The target is a DUF2917 domain-containing protein from Rhizobacter sp.

Target sequence: MRLTSAPQTAHLQRNQTFNLRARKGQRVEVRTGQVWITQDGDPRDVILDANQCFTLDRSGHALVSALEDASFVLRDAAEVAKAAAVARRTLGGALAPSCAY

Starting nanobody, numbered sequentially along the chain: QVQLQESGGGLVQAGGSLRLSCAASGRGFSDYLMGWFRQAPGKEREFVATVFSSGSRAVYADFVKGRFTLSRDNAKNMVYLQMNSLKPEDTAVYYCGAIEYYGNVQRDENYDYWGQGTQVTVSS

Predicted structure:
């Protein structure tokens, strides 16, 4: 199954859970609502509100669970790297976070 | 490709327990999320539970309310659903499924492989 090069928004009702076949370096960017992210084999729980993001640091499966009605975008690693490079050049090395950690 | 075969269904009285098993054959078992769905006559197939590839986290439907426990043994290519405190409304055919890629785990359309099902009947 091929991932698209353009991000697509996933929508979840409260208490729904979305499985990702994750690749290291991909980023989950929350658009609306609040989600709980767990990576397979990782004991950390990551809670994201709207406009927050998390970069996956493991390959395998990850679950995105909606704590309220939510939406998120999955960006691939190349897209994340390209956006970071553009931001550094445009802002002279300052971070321009569209997402908070 | 993975092939799935359920077992362990049967007739049990309300309040009783059953343990369902799902045997997987083929390659890549440890790369899949494994789950259970159930279907009662005249009803749509409904989500019961799914478990991470490593077994580290399971997601349960609200109606489970702690009565069922989902586990897996990757060395034996087995998935187990321990069902306790069974109720007549738990009567259904239980299906083991596997998800390889992405999608809402509560939707059966996102599961790539299925077993043939095992009947569970809970008498009142």
């Amino acid at each position: 199954m091929r991932l698209t090069s353009a991000p697509q928004t996933a929508h979840l009702q409260r208490n729904q859970t979305f499985n990702l076949r994750a690749r290291k370096g991909q980023r989950v960017e929350v658009r609306t609502g609040q989600v709980w992210i767990t990576q397979d084999g990782d004991p950390r729980d990551v809670i994201l509100d709207a406009n927050q993001c998390f970069t996956l640091d493991r390959s395998g499966h990850a679950l995105v669970s909606a704590l309220e009605d939510a939406s998120f975008v999955l960006r691939d690693a190349a897209e994340v790297a390209k956006a970071a490079a553009v931001a550094r050049r445009t802002l002279g090395g300052a971070l321009a976070p569209s997402c908070a950690y | 490709q993975v092939q799935l075969q359920e077992s362990g269904g049967g007739l049990v009285q309300a309040g009783g327990s059953l343990r369902l098993s799902c045997a997987a054959s083929g390659r890549g078992f440890s790369d899949y999320l494994m789950g259970w769905f159930r279907q009662a006559p005249g009803k749509e197939r409904e989500f019961v539970a799914t478990v991470f590839s490593s077994g580290s986290r399971a997601v349960y439907a609200d109606f489970v309310k702690g009565r069922f426990t989902l586990s897996r043994d990757n060395a034996k290519n087995m998935v187990y659903l321990q069902m306790n405190s069974l109720k007549p409304e738990d009567t259904a055919v239980y299906y083991c499924g596997a998800i390889e890629y992405y999608g809402n785990v509560q939707r059966d359309e996102n599961y790539d492989y299925w077993g043939q099902g095992t009947q569970v009947t809970v008498s009142s």

Nothing here was measured: all structures and effects on binding are a model's predictions.

## Mutant 1

Are Y102A and N104Y, both in CDR3, a help, a hindrance or neither?

A help, the model predicts. Y102 lay against target L3, F18 and L20, of which alanine keeps only L20. N104 hydrogen-bonded to target Q16, while tyrosine reaches the backbone of target H11 and rests on L12 and F18. That nonpolar contact may offset the lost ring, though neither edit is tested alone. Both enter the working design.

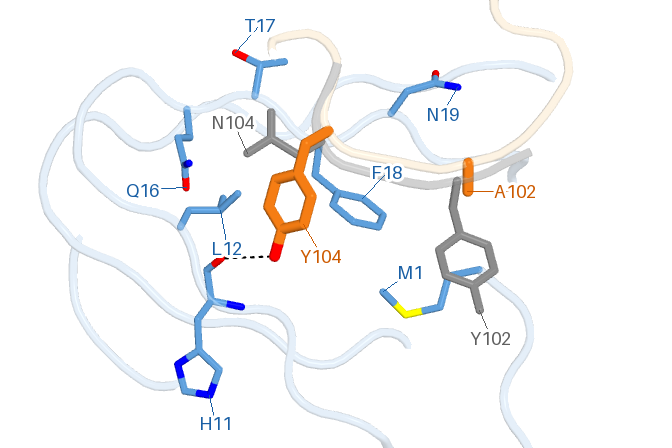
Y102A and N104Y near target H11, L12, Q16 and F18, with old side chains gray, new ones orange and target residues blue. Dashes in these pictures mark polar contacts in a single prediction; the text follows the consensus of the predictions, so the two can differ.

## Mutant 2

Is G103L with R107M, both in CDR3, an improvement or a regression?

A large predicted regression, so both are discarded. G103 paired its backbone with that of target N19, while R107 only grazed target Q16. The mutant cannot be placed reliably, leaving its contacts unknown. Leucine may crowd the backbone pairing, but that is conjecture.

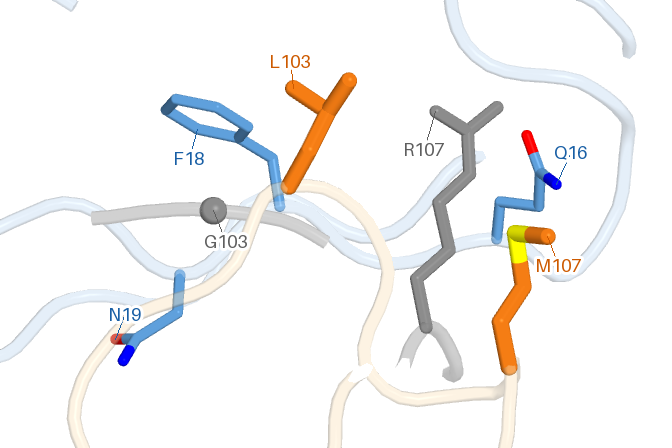
G103L and R107M near target Q16, F18 and N19.

## Mutant 3

Is binding gained or reduced with I99L in CDR3?

Gained, by prediction. Isoleucine only brushed target N19 and H61, whereas leucine settles against N19. Moving the branch one carbon outward probably improves the fit without altering the nonpolar character. I99L joins the working design.

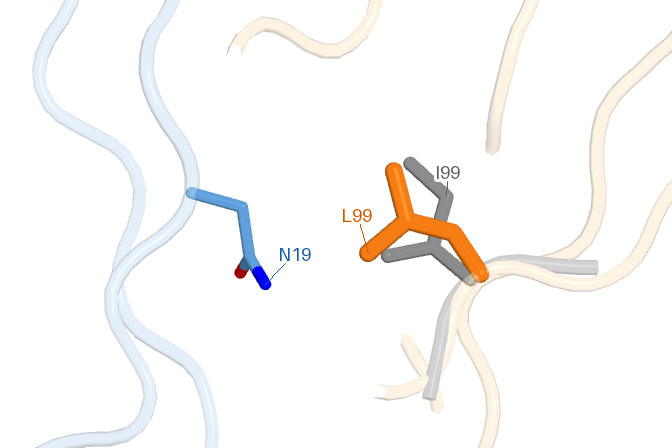
I99L beside target N19.

## Mutant 4

What do L33V in CDR1 and S54E in CDR2 do to binding?

They are predicted to impair it severely, and neither is kept. L33 touched target N19 and H61, but the shorter valine reaches only H61. S54 hydrogen-bonded to target D40 and the G41 backbone. Glutamate keeps the G41 bond but loses those to D40 and puts a negative charge beside that aspartate, so repulsion probably contributes.

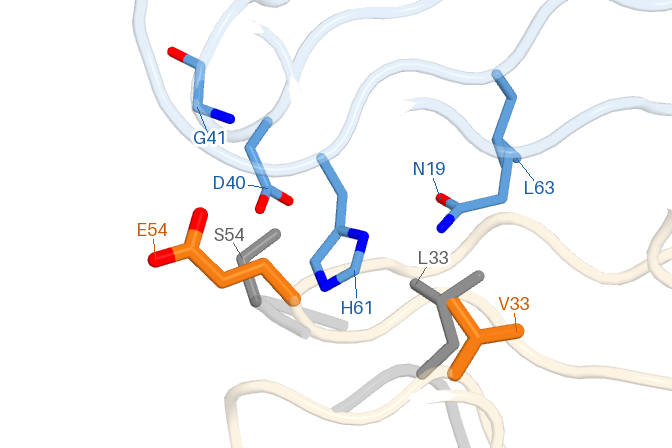
S54E and L33V near target N19, D40, G41 and H61.

## Mutant 5

Tighter or looser binding after F52R in CDR2 and A102L in CDR3?

Much looser, the model says, and both are dropped. F52 covered target T38 to D40 and H61 to L63. Arginine hydrogen-bonds to target T38 and forms a salt bridge with D40, but leaves Q39, H61 and A62, and binder L33 loses H61 too. L102 reaches target L3, F18 and L20, where alanine made little contact. The new polar bonds may not repay the lost ring, though the edits' effects cannot be separated.

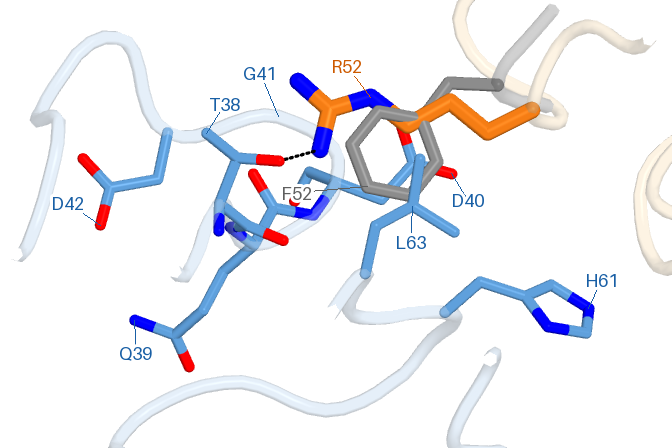
F52R among target T38, D40, H61 and L63.

## Mutant 6

Any binding penalty from S54R in CDR2 and Y104W in CDR3?

Yes, a heavy predicted penalty, so neither stays. R54 keeps its backbone bond to target D40 but loses serine's other hydrogen bonds to D40 and G41, and forms no salt bridge. W104 lies across target L12 and Q16 to F18 but gives up tyrosine's bond to the H11 backbone. Both edits remove a hydroxyl, and bulk seems a poor substitute.

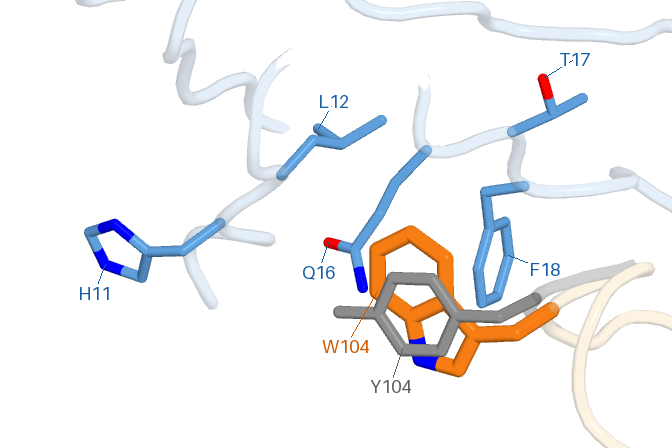
Y104W near target H11, L12, Q16, T17 and F18.

## Mutant 7

What is the verdict on L33V in CDR1 with Y101R in CDR3?

A predicted hindrance, and both are set aside. V33 again loses target N19 while keeping H61. R101 retains the backbone bond to target N19 but loses tyrosine's contact with target R2, perhaps because the positive charges repel. Either loss could be responsible.

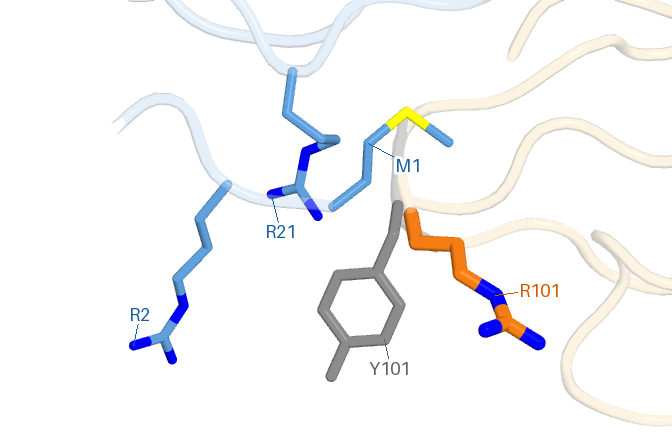
Y101R near target M1, R2 and R21.

## Mutant 8

Do F52T in CDR2 and V105T in CDR3 improve on the working design or set it back?

They set it back in the model and are not adopted. Of phenylalanine's broad patch, T52 holds only target L63. T105 preserves valine's backbone pairing with target T17, adds a hydrogen bond there and touches N19. The shrunken coverage at 52 is therefore the likelier cause.

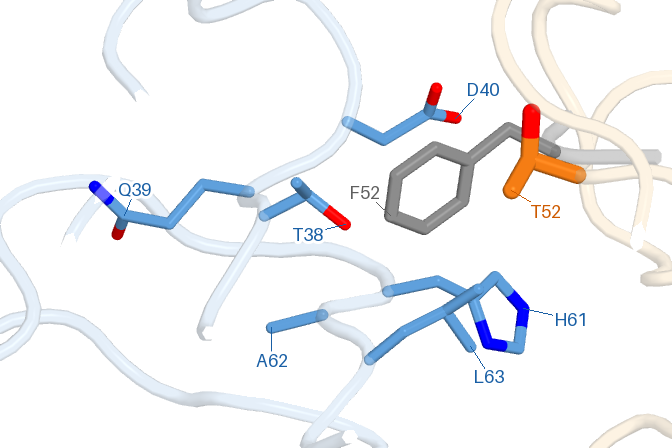
F52T near target T38, D40, H61 and L63.

## Mutant 9

Does S56T in CDR2 gain or reduce binding?

Neither; predicted binding is about the same. Serine hydrogen-bonded to the backbone of target G41, while threonine merely skims D40 and G41. That bond appears to matter little, and the working design keeps serine.

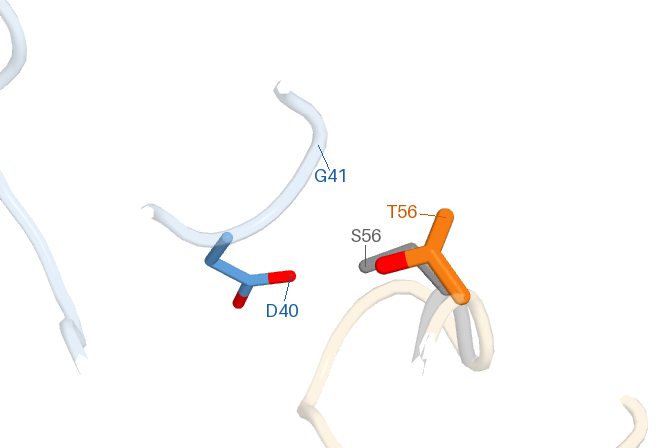
S56T beside target D40 and G41.

## Mutant 10

How do S53G in CDR2 and A102Y in CDR3 affect binding?

They leave it essentially unchanged in the model and are not retained. Glycine keeps the backbone bond to target D40 but loses serine's side-chain bond. Unlike alanine, the restored tyrosine spreads over target L3 to S5, P7, F18 and L20. Either the effects cancel or neither matters much.

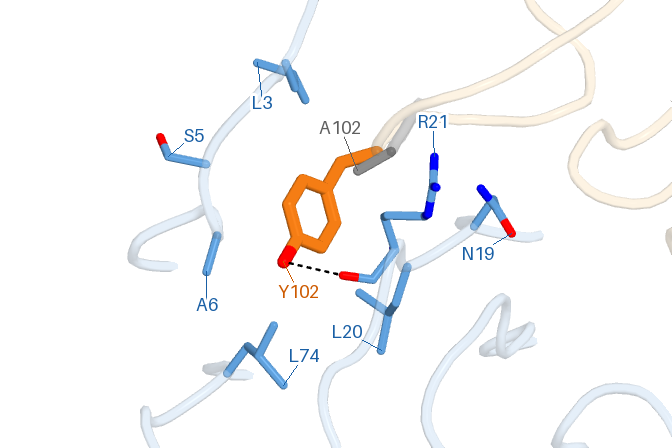
A102Y near target L3, S5, L20 and R21.

## Mutant 11

Is binding tighter or looser with R57F in CDR2 and Q106L in CDR3?

Far looser, by prediction, and both are rejected. F57 still lies against target W36, T38 and L63 but cannot make arginine's hydrogen bonds to T38 and S65. L106 forfeits glutamine's bonds to the backbone of target N15 and T17, along with its contact with Q16. Removing these polar groups plausibly explains the drop.

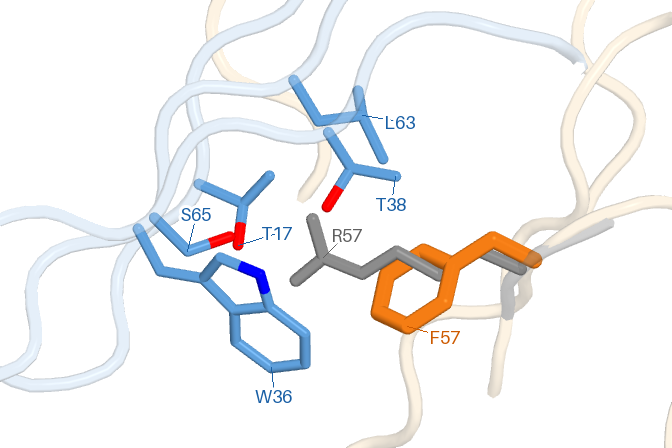
R57F among target W36, T38, L63 and S65.

## Mutant 12

Does R57H in CDR2 carry a binding penalty?

Yes, one is predicted, so arginine stays. Histidine touches only target W36, losing the contacts with T38 and L63 and the bonds to T38 and S65. The site seems to suit arginine's combination of a long stem and a hydrogen-bonding tip.

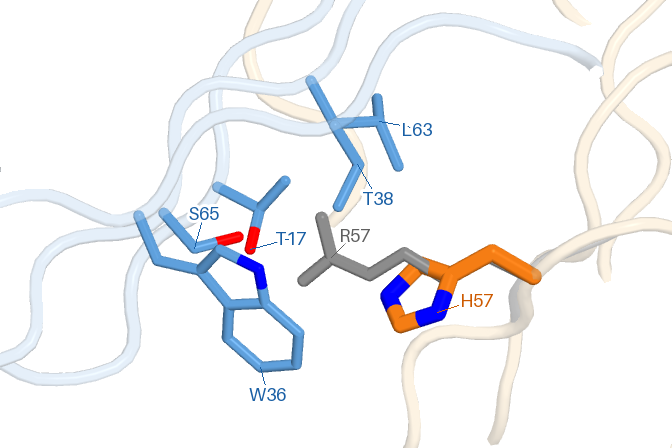
R57H near target W36, T38, L63 and S65.

## Mutant 13

Do F52I in CDR2 and D112S in CDR3 help, hinder or do neither?

They help, according to the model. Isoleucine covers less than phenylalanine but still meets target D40, H61 and L63. Neither residue at 112 holds steady contact with the target. Elsewhere, binder D31 gains a salt bridge with target R21 and V105 reaches N19, while S53 loses a bond to D40. A subtle reseating may explain the gain, though neither edit can take sole credit. Both enter the working design.

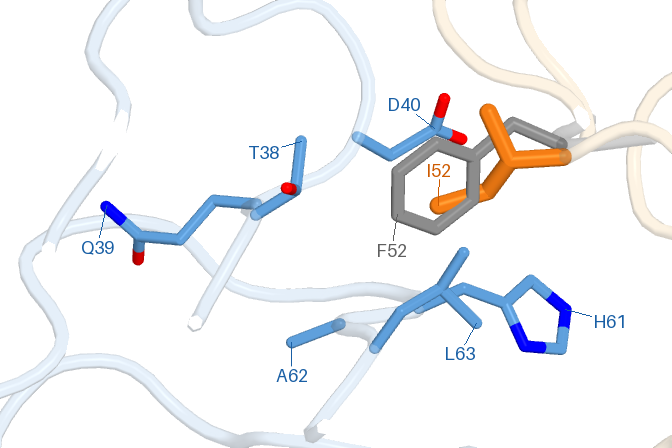
F52I among target T38, D40, H61 and L63.

## Mutant 14

Is Y104N with Q106N, both in CDR3, an improvement or a regression?

Neither; it is predicted to perform on par and is not carried forward. N104 trades target H11, L12 and F18 for a bond to Q16. N106 keeps target Q16 and T17 but loses the bond to N15. Binder D62 gains a salt bridge with target R14 and contact with N15, which may compensate. Y104 thus looks replaceable in this setting.

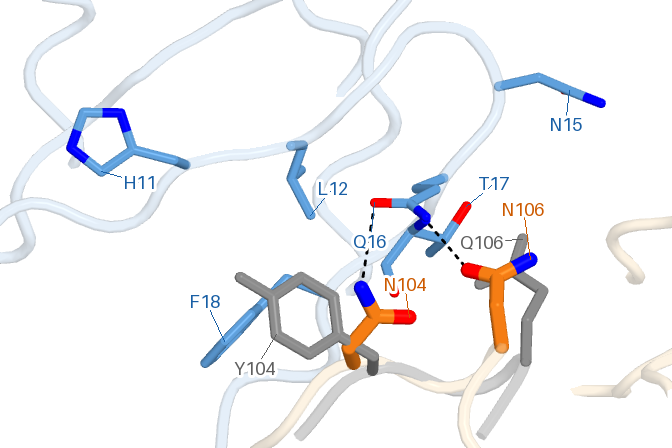
Y104N and Q106N near target H11, L12, N15, Q16, T17 and F18.

## Mutant 15

Is binding gained or reduced with L99P and V105G in CDR3?

Greatly reduced, the model predicts, so both are discarded. L99 rested on target N19, and V105 touched T17 and N19 while pairing with the T17 backbone. No trustworthy arrangement emerges for the mutant. Proline restricts a backbone and glycine loosens it, so either might disturb the loop's shape.

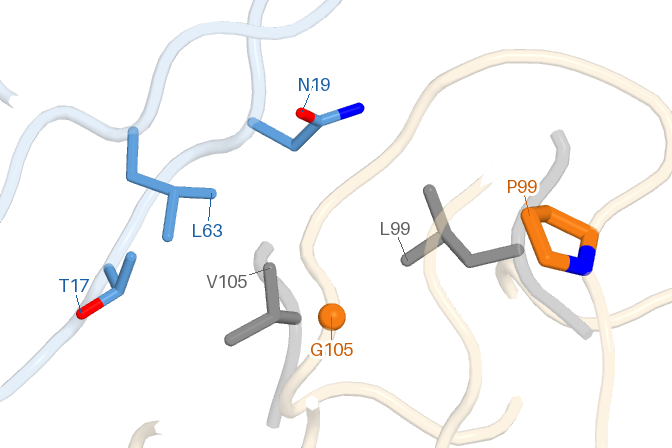
V105G and L99P near target T17 and N19, with the mutant laid onto the earlier design's pose.

## Mutant 16

What happens to binding with R57H in CDR2 and Y104V in CDR3?

It is predicted to weaken, and neither edit is kept. H57 touches only target T38, again without arginine's hydrogen bonds. V104 exchanges target H11, L12 and F18 for Q16, and binder D31 and E100 lose their links to target R21. R57H was unfavorable alone, so valine's share is unclear.

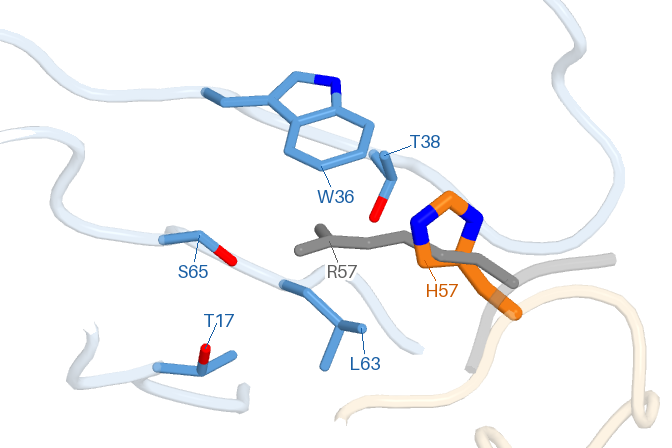
R57H beside target W36, T38, L63 and S65.

## Mutant 17

Tighter or looser after Y32F in CDR1?

Neither, really, in the prediction. Both rings only graze target H61, so the hydroxyl seems to contribute little to the interface. Tyrosine remains.

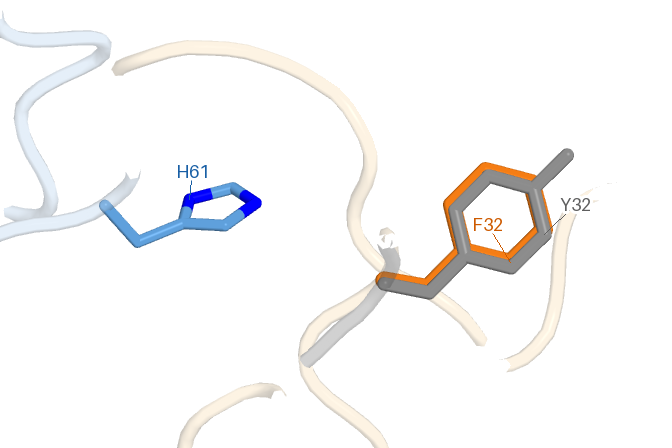
Y32F beside target H61.

## Mutant 18

Any binding cost from S53T in CDR2?

None is predicted, and no bonus either, so serine stays. Both residues sit at the fringe of target D40 and H61. Binder D31 loses its salt bridge with target R21 and V105 its contact with N19, suggesting that neither link is decisive.

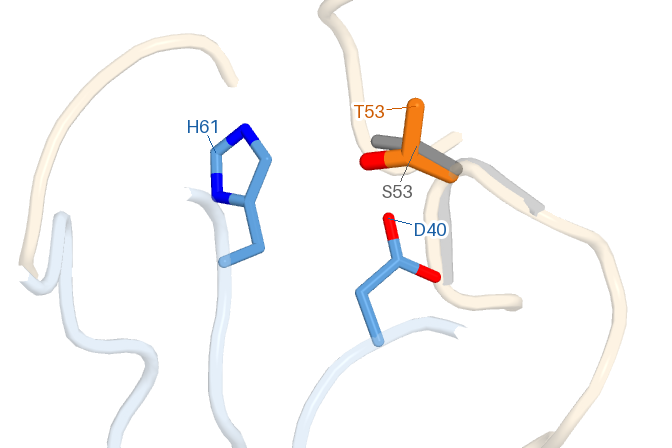
S53T near target D40 and H61.

## Mutant 19

Is V59N in CDR2 a help, a hindrance or neither?

A predicted hindrance, so valine stays. Asparagine replaces valine's snug contact with target T17 by hydrogen bonds to T17 and S65, and the salt bridge between binder D31 and target R21 disappears. The new bonds may not repay the cost of stripping water from an amide.

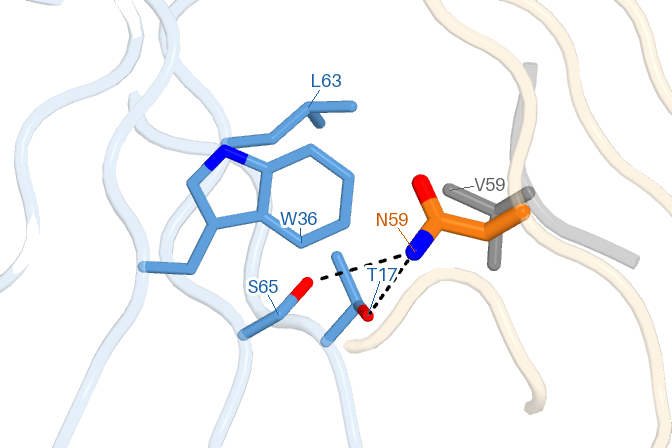
V59N near target T17, W36, L63 and S65.

## What this target wants

The best design overall is mutant 13, which carries F52I, I99L, Y102A, N104Y and D112S. It is predicted to bind far better than the start, with a confidently modelled interface.

Final sequence: QVQLQESGGGLVQAGGSLRLSCAASGRGFSDYLMGWFRQAPGKEREFVATVISSGSRAVYADFVKGRFTLSRDNAKNMVYLQMNSLKPEDTAVYYCGALEYAGYVQRDENYSYWGQGTQVTVSS

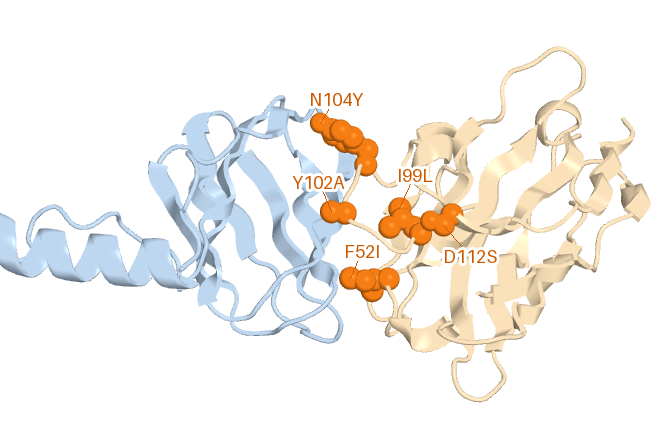
The final complex, with the target pale blue, the binder pale orange and side chains that differ from the start as orange spheres.

The predictions favor a CDR3 that runs along the target's N15 to R21 strand, holding it through the backbones of binder E100, Y101, G103 and V105 and the polar side chain of Q106. Leucine suits position 99, against target N19. Y104 covers target L12 and F18, although asparagine serves in one combination, and binder positions 32, 53, 56 and 102 show some tolerance.

In CDR2, the predictions favor arginine at 57 to span target W36, T38, L63 and S65, and nonpolar valine at 59 against T17. The better designs also have a sizeable hydrophobic residue at 52 over target H61 and L63, a small hydrogen-bonding serine at 54 beside D40 and G41, and CDR1's L33 reaching N19 and H61.

The clearest changes to avoid are R57H and V59N. Paired edits also argue, less directly, against charged residues at 54, polar ones at 52, shortening L33, and altering the CDR3 backbone's freedom at 99, 103 or 105. In these models, an extra hydrogen bond or salt bridge does not by itself make up for lost fit.